Designing an antibody Fv against a YchJ family protein

The starting design is an antibody Fv set against a YchJ family protein from Actinomycetes. All structures and binding effects here are computed predictions, not measurements. Numbering is sequential along each chain.

Target: MAPTAERLMRSRFTAFARNDIDHLLRSWHPSTRPALLEPYAGLRWYRLDILRTERGGPFDRDGVVEFRAFHKGDRVGEQHEVSSFVREDGAWFYVAAF

Starting design: VH: EVKLVESGGGLVKPGGSLKLSCAASGFTSGLLLMSWIRQTPEKRLEWVATILTGGTKGYYPDSVKGRFTISKDNARNTLYLQMSSLRSGDTALYYCTRDENLLHSPVVWGQGTTVTVSS VL: DVLMTQTPLSLPVSLGDQASISCRSSQSLSPFSPNRELEWYLQKPGQSPKLLIYKVSNRASGVPDRFSGSGSGTDFTLKISRVEAEDLGVYYCFQLRSLPFTFGSGTKLEIK

A model of the two together, with the target as the first chain:
Amino acid sequence: MAPTAERLMRSRFTAFARNDIDHLLRSWHPSTRPALLEPYAGLRWYRLDILRTERGGPFDRDGVVEFRAFHKGDRVGEQHEVSSFVREDGAWFYVAAF
Amino acid sequence: EVKLVESGGGLVKPGGSLKLSCAASGFTSGLLLMSWIRQTPEKRLEWVATILTGGTKGYYPDSVKGRFTISKDNARNTLYLQMSSLRSGDTALYYCTRDENLLHSPVVWGQGTTVTVSS
Amino acid sequence: DVLMTQTPLSLPVSLGDQASISCRSSQSLSPFSPNRELEWYLQKPGQSPKLLIYKVSNRASGVPDRFSGSGSGTDFTLKISRVEAEDLGVYYCFQLRSLPFTFGSGTKLEIK
């Protein structure tokens, strides 16, 4: 289990890079979890830059992680995202991005 | 039912300042993502600013970064957009929107308030 | 910035026709979420935009089932199976996957 929202985000990035669907679904909060998750196989994820966190520590109830994630496919691209997380029953879960 | 009412629009000269307000009512749950979206006279929609209700940081496109500040007064359930160094390109109908991000449904839009920047 | 390219810019139809509107992004929208963060809006004359489709393919509450959204990666489509007069207006796609958030330029659905 990840001790912080940032550590969960890093583990989810690795899961996307390795198409580890089980980790992605288990770490997804039930309120926002998709019924079906199909990987997009045209991308290779190679870099994650954590830009900022707001709360998300071991004893916080929620957190925000701002990051850039970098990928290659037909083109090099990046995804600049702000994601929200909650901690329930001692475990961190991904909720949503904006 | 969530309802959003914008106010504070008007005519300003280039370089001027204006503060828009959005009074929000009826929201009931979850994370709230509130935004300002504008529609230009050419009918293009442009994202202007976003704030997560529990957060303190606003997010902006480069076209307004450093000139516009989004903020919220939780006690008044009101979203603000402080605009400064206004340019003719900022002329638009400014909408306030509310989105519970992934709980989704609904995204609520106000009726908008008009900002005209003209000499 | 992610550029959203809509085609066509104008789509003349007869009532009862099928209509299809395309939105293409300059980079993939999907890697960290299940085909979401792309929305479709309809703006009727004199009204605020109204959400039709969220997460690529989910109809918003109250949206008739003649509207459907699909797509992944960089290519997204809104279809209307039988156009009615109340469907006329300007359609916009909107990506909320990557900052800054960006709209397509709009597609005007109008009577032929």

Heavy-chain Leu33, Thr50, Leu52 and Tyr59 gather around target Phe98. Light-chain Phe32 nestles among target Phe16, Trp45 and Phe67, while light-chain Leu99 makes a backbone hydrogen bond with target His80. Each trial is compared with the reference, the best design so far.

Problem: Is heavy-chain Asn101Thr predicted to improve binding, or to be a liability?

Solution: A predicted liability. Asn101 has no stable target contact, and the variant cannot be placed reliably, so contacts do not explain the loss.

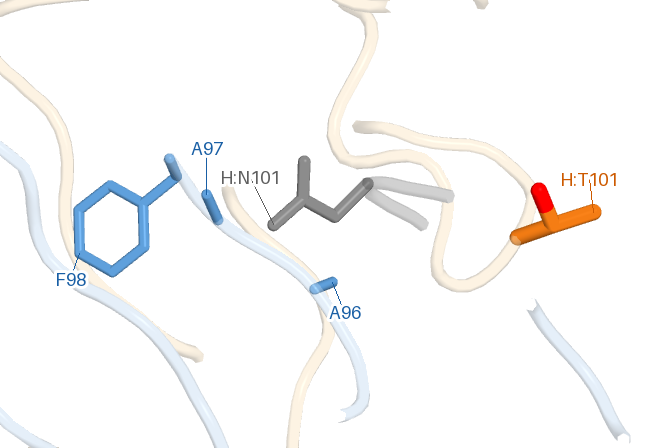
Heavy-chain Asn101Thr overlaid on the reference pose near target Ala96, Ala97 and Phe98, with the old side chain gray, the new orange and target residues blue. Only one of the repeated predictions is pictured each time, with dashes for its possible hydrogen bonds; the text follows the consensus of the predictions, so the two can differ.

Problem: Pick the word for predicted binding with heavy-chain Leu31Ile/Leu52Ile/Tyr59Arg and light-chain Leu99Val: stronger or weaker?

Solution: Much weaker, with no dependable pose. Tyr59 touches target Val82 and Phe98 and hydrogen-bonds to target Arg52. Arginine there might repel Arg52, though no edit is tested alone.

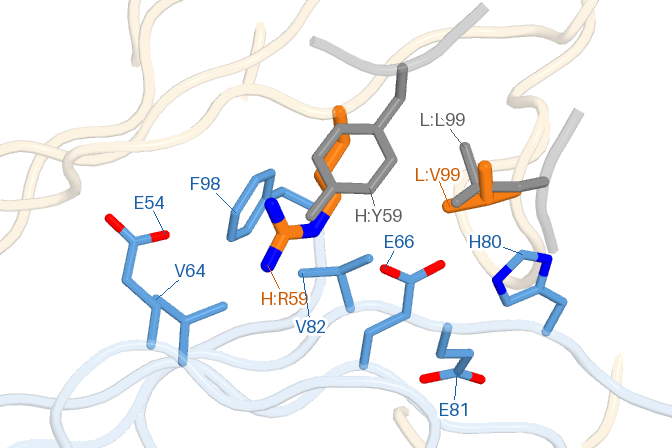
Heavy-chain Tyr59Arg and light-chain Leu99Val with target His80, Val82 and Phe98.

Problem: Is the light-chain Pro31Asp variant expected to bind worse?

Solution: No, about equally. Proline rests against target Leu43 and Trp45, whereas aspartate only grazes this patch. New heavy-chain backbone bonds to target Glu54 and Arg55 may compensate. The reference stays.

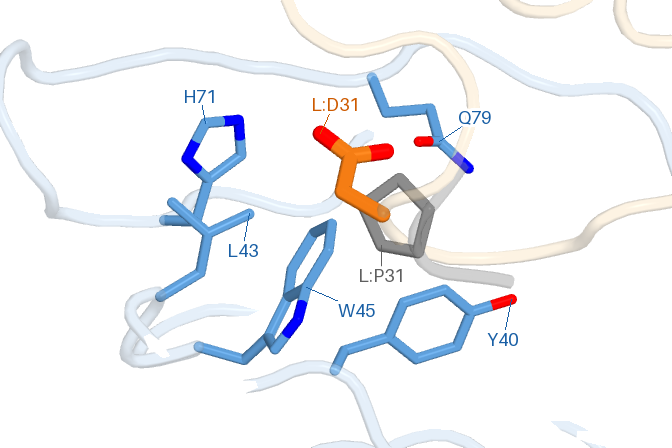
Light-chain Pro31Asp with target Tyr40, Leu43 and Trp45.

Problem: Classify predicted binding with heavy-chain Tyr59Glu and light-chain Phe32Leu/Leu96Tyr/Ser98Met as increased, decreased or unchanged.

Solution: Greatly decreased, and the pose is uncertain. The edits remove aromatic rings from beside target Phe98 and Trp45, either of which could be costly.

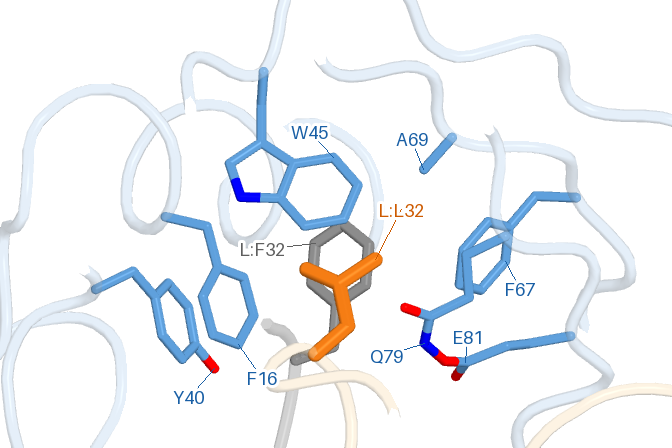
Light-chain Phe32Leu with target Phe16, Trp45 and Phe67.

Problem: Is predicted binding impaired by heavy-chain Lys57Asn?

Solution: Not at all; it is enhanced, and this becomes the reference. Lysine forms a salt bridge with target Glu66 but crowds the positive target Arg52. Neutral asparagine still touches Arg52 and hydrogen-bonds to target Glu54, while heavy-chain Thr56 and Gly58 gain backbone bonds. Less repulsion and a better-seated loop probably outweigh the lost bridge.

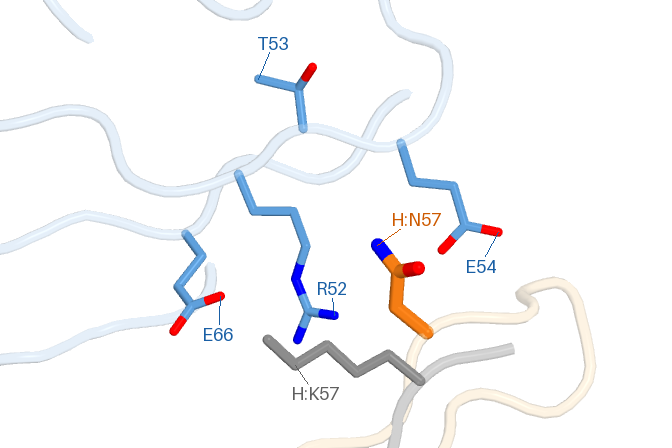
Heavy-chain Lys57Asn with target Arg52, Glu54 and Glu66.

Problem: Which better describes heavy-chain Leu102Glu: a stronger predicted binder than the reference, or a weaker one?

Solution: Neither; it is about equivalent and is not kept. Leucine touches target Ala96 and glutamate finds no lasting partner, suggesting that contact matters little.

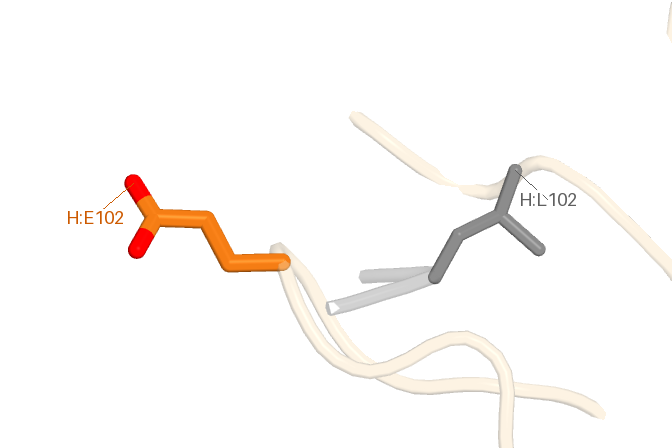
Heavy-chain Leu102Glu, with the old binder overlaid on the new pose.

Problem: Do heavy-chain Leu33Met/Gly55Asp/Asn57Trp and light-chain Leu99Asn improve modelled binding, or are they a liability?

Solution: A large predicted liability. Trp57 lies against target Arg52 and Glu54 without asparagine's hydrogen bonds. Asp55 pairs with target Arg55 but also approaches the negative Glu54. Both changes may unsettle this loop; Met33 and Asn99 keep their predecessors' contacts.

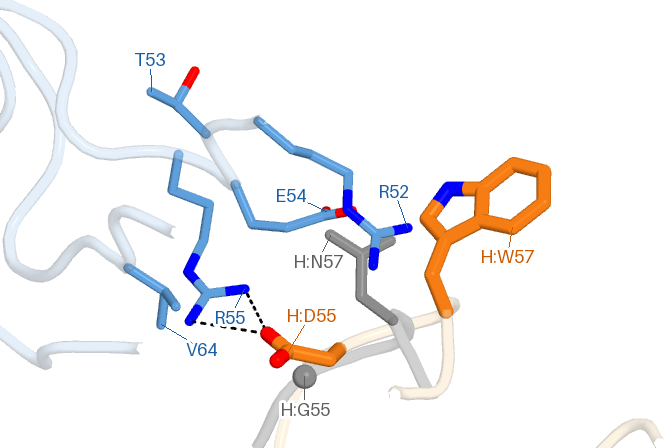
Heavy-chain Asn57Trp/Gly55Asp with target Arg52, Glu54 and Arg55.

Problem: Is computed binding stronger or weaker with heavy-chain Asn57Arg?

Solution: Weaker. Arginine restores the salt bridge to target Glu66, but again sets a positive charge beside target Arg52. The bonds from position 57 to target Glu54 and from heavy-chain Gly58 to Arg52 disappear. As with lysine, the bridge seems a poor trade.

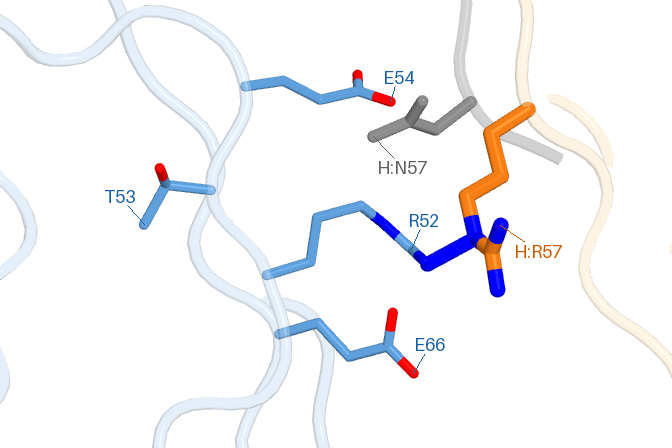
Heavy-chain Asn57Arg with target Arg52, Glu54 and Glu66.

Problem: With heavy-chain Leu33Gly and light-chain Phe32Tyr/Asn35Ser/Arg36Asn, is the design predicted to bind worse?

Solution: Yes, far worse. Gly33 has no side chain to meet target Phe98. Tyr32 keeps target Phe16 but loses Phe13, Trp45, Phe67 and Ala69, perhaps because its hydroxyl suits that nonpolar pocket poorly. The other edits remove only glancing contacts.

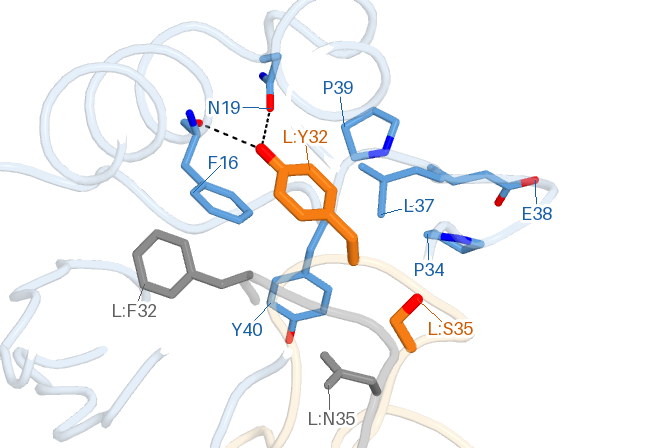
Light-chain Phe32Tyr/Asn35Ser with target Phe16, Leu37 and Tyr40, the old binder overlaid on the new pose.

Problem: Is predicted binding increased, decreased or unchanged by heavy-chain Gly54Glu/Leu102Glu and light-chain Pro31Tyr/Arg97Ala?

Solution: Increased, and all these edits enter the reference. Where proline touches only target Tyr40, Tyr31 also reaches target Leu43, Trp45, His71 and Gln79, hydrogen-bonding to His71. Ala97 gives up arginine's salt bridge to target Glu81 but bonds to Gln79 through its backbone. Heavy-chain Glu54 gains a backbone bond to target Arg55, despite the negative target Asp62 nearby. Tyrosine's broad contact is a plausible contributor, though not isolated.

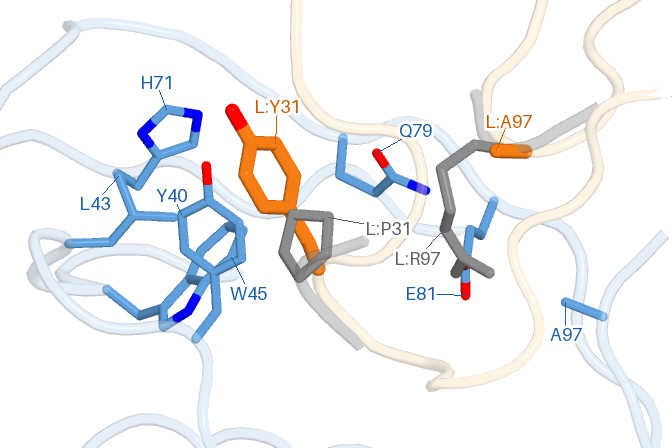
Light-chain Pro31Tyr/Arg97Ala with target Trp45, His71, Gln79 and Glu81.

Problem: Do heavy-chain Tyr59Val and light-chain Ser28Lys/Phe32Arg/Ser98Asn impair modelled binding?

Solution: Yes, severely. Arg32 gains a salt bridge to target Glu81 but retains only Phe16 of its pocket. Val59 loses target Phe98, and Lys28 leaves target Tyr40. Extra hydrogen bonding by Asn98 apparently cannot offset the lost packing.

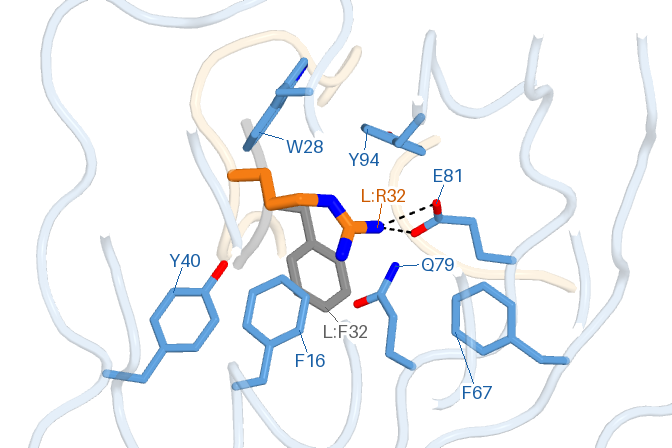
Light-chain Phe32Arg with target Phe16, Phe67 and Glu81, the old binder overlaid on the new pose.

Problem: Do heavy-chain Leu33Ile/Leu52Ile and light-chain Tyr31Phe/Phe32Leu make a stronger predicted binder than the reference, or a weaker one?

Solution: A weaker one. The isoleucines keep the leucines' partners. Phe31, lacking the hydroxyl that bonds to target His71, retains only target Tyr40, and Leu32 loses target Ala69 and Gln79. The light-chain changes look the likelier cause.

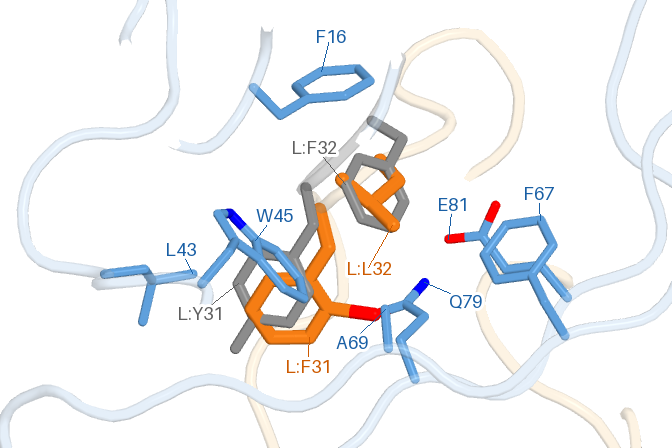
Light-chain Phe32Leu/Tyr31Phe with target Phe16, Leu43, Trp45 and Gln79.

Problem: Are heavy-chain Leu52Tyr/Thr56Lys and light-chain Ser33Asn/Phe101Arg expected to improve binding, or to be a liability?

Solution: They improve predicted binding and are carried forward. Tyr52 offers target Val64 and Phe98 a broader surface than leucine does, and Asn33 settles against target Trp28. Lys56 keeps the backbone bond to target Glu54 but loses threonine's side-chain bond. Arg101 largely releases target Phe98, which light-chain Leu99 now touches. This trial alone cannot divide the credit.

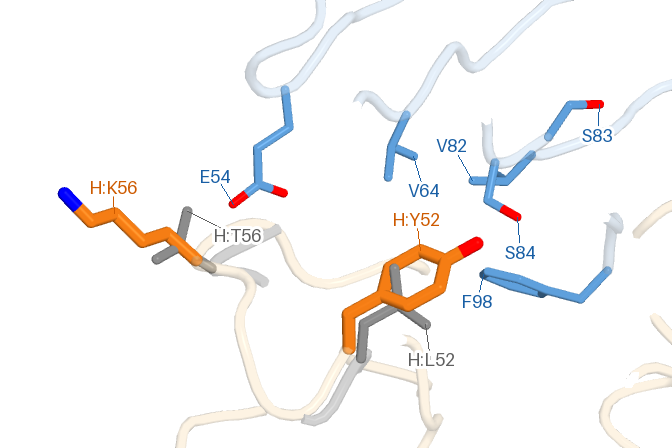
Heavy-chain Leu52Tyr/Thr56Lys with target Glu54, Val64 and Phe98.

Problem: Pick the word for computed binding with heavy-chain Tyr52Val/Gly55Arg/Tyr59Asn and light-chain Ala97Asp: stronger or weaker?

Solution: Much weaker. Val52 loses target Val64, and Asn59 loses target Arg52 and Glu66. Heavy-chain Arg55 forms a salt bridge with target Asp62, but the pose shifts and backbone bonds to target Glu54 and Arg55 break. The tyrosines may help hold this loop in place.

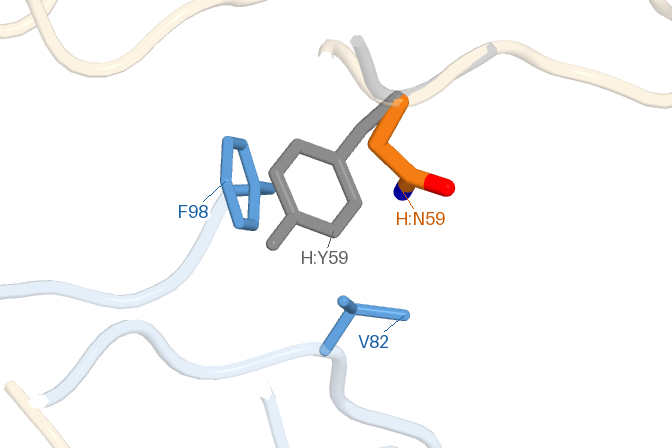
Heavy-chain Tyr59Asn with target Val82 and Phe98, the old binder overlaid on the new pose.

Problem: Is a variant with heavy-chain Leu33Tyr/Gly58Ser and light-chain Phe32Gly/Arg36Tyr expected to bind worse?

Solution: Yes, far worse, with no trustworthy pose. Gly32 would leave the pocket at target Trp45 empty, and Tyr33 might crowd target Phe98, but neither explanation is certain.

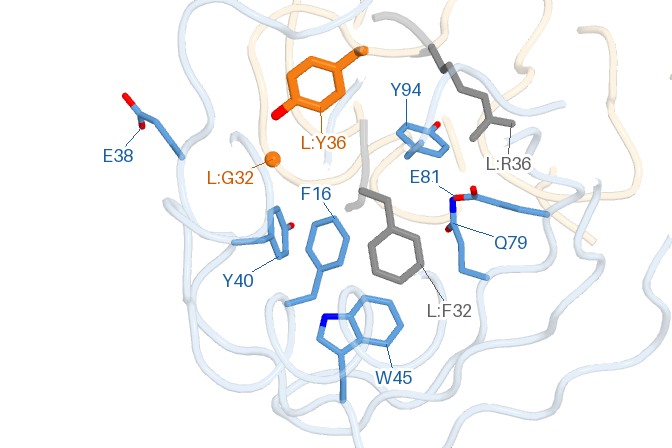
Light-chain Phe32Gly/Arg36Tyr overlaid on the reference pose near target Phe16, Tyr40 and Trp45.

Problem: Classify the predicted effect of light-chain Tyr31Trp/Phe32Leu/Arg36Val/Leu99Ser on binding: increased, decreased or unchanged?

Solution: Sharply decreased. Trp31 loses target Tyr40 and Gln79, Leu32 loses target Ala69, and Val36 drops arginine's bond to the backbone of target Ala97. Ser99 adds hydrogen bonds, seemingly too little to compensate.

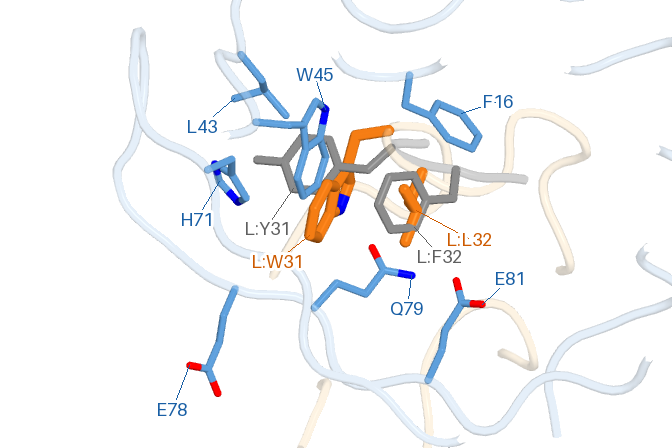
Light-chain Phe32Leu/Tyr31Trp with target Phe16, Trp45 and His71.

Problem: Is modelled binding impaired by heavy-chain Glu102Val and light-chain Ser28Asp/Pro34Leu/Leu99Val?

Solution: Yes, greatly. Leu34 gains target Phe16 and Trp28, but Asp28 leaves target Tyr40. The shorter Val99 loses target Phe98, as does heavy-chain Tyr52, so a loosened cluster around that ring may contribute.

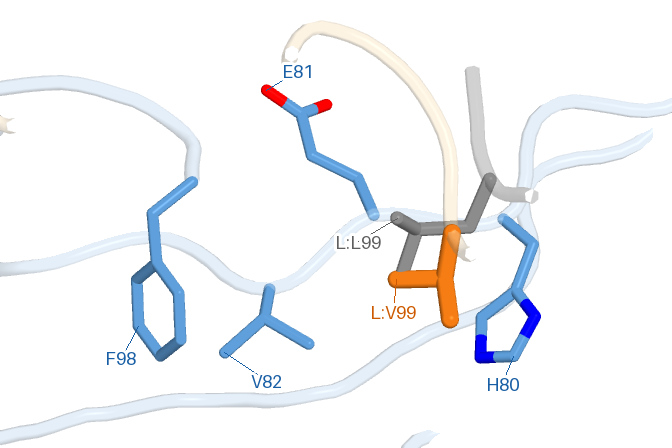
Light-chain Leu99Val with target His80, Glu81 and Phe98.

Problem: Which better describes heavy-chain Tyr52Leu: a stronger predicted binder than the reference, or a weaker one?

Solution: A weaker one. Leucine still touches target Val64 and Phe98, but light-chain Leu99 loses Phe98 and light-chain Arg36 stops packing against target Ala97. This lone reversal shows that Tyr52 contributes, perhaps by filling the space better and steadying contacts across both chains.

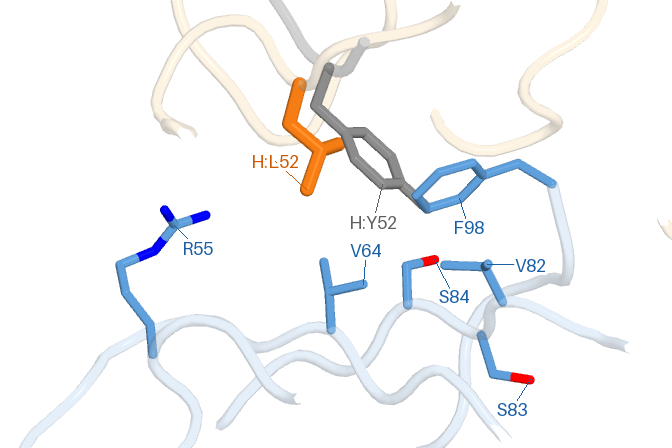
Heavy-chain Tyr52Leu with target Val64, Val82 and Phe98.

The best design carries heavy-chain Leu52Tyr/Gly54Glu/Thr56Lys/Lys57Asn/Leu102Glu and light-chain Pro31Tyr/Ser33Asn/Arg97Ala/Phe101Arg. It is predicted to bind far better than the start, with a confidently modelled interface.

Final design: VH: EVKLVESGGGLVKPGGSLKLSCAASGFTSGLLLMSWIRQTPEKRLEWVATIYTEGKNGYYPDSVKGRFTISKDNARNTLYLQMSSLRSGDTALYYCTRDENELHSPVVWGQGTTVTVSS VL: DVLMTQTPLSLPVSLGDQASISCRSSQSLSYFNPNRELEWYLQKPGQSPKLLIYKVSNRASGVPDRFSGSGSGTDFTLKISRVEAEDLGVYYCFQLASLPRTFGSGTKLEIK

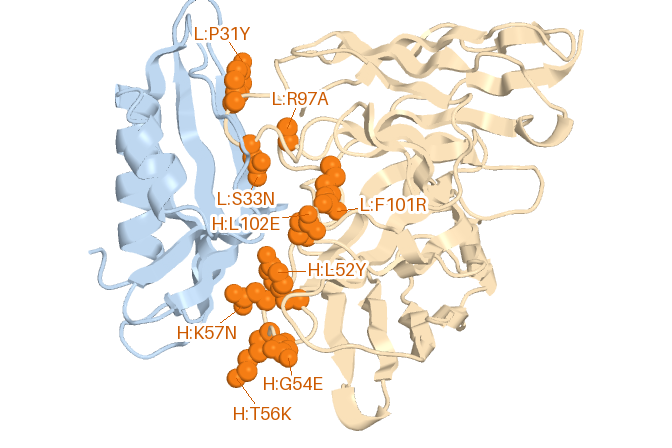
The final complex, target pale blue and binder pale orange, with side chains changed from the start as orange spheres.

The predictions favor aromatic side chains on both sides of this interface. Target Phe98 suits a nonpolar surround from heavy-chain Leu33, Tyr52 and Tyr59 and light-chain Leu99. The pocket at target Phe16, Trp45 and Phe67 suits light-chain Phe32, with Tyr31 covering the neighboring Leu43 and His71. Along target Arg52 to Arg55, the predictions favor backbone hydrogen bonds and a small, neutral, polar residue at heavy-chain 57. Heavy-chain 102 tolerates leucine or glutamate.

Single edits support heavy-chain Tyr52 and Asn57; the other favored residues rest on combined changes. The predictions argue against positive charge at heavy-chain 57, threonine at heavy-chain 101, replacing light-chain Phe32 or heavy-chain Tyr59, and trading close packing for a salt bridge.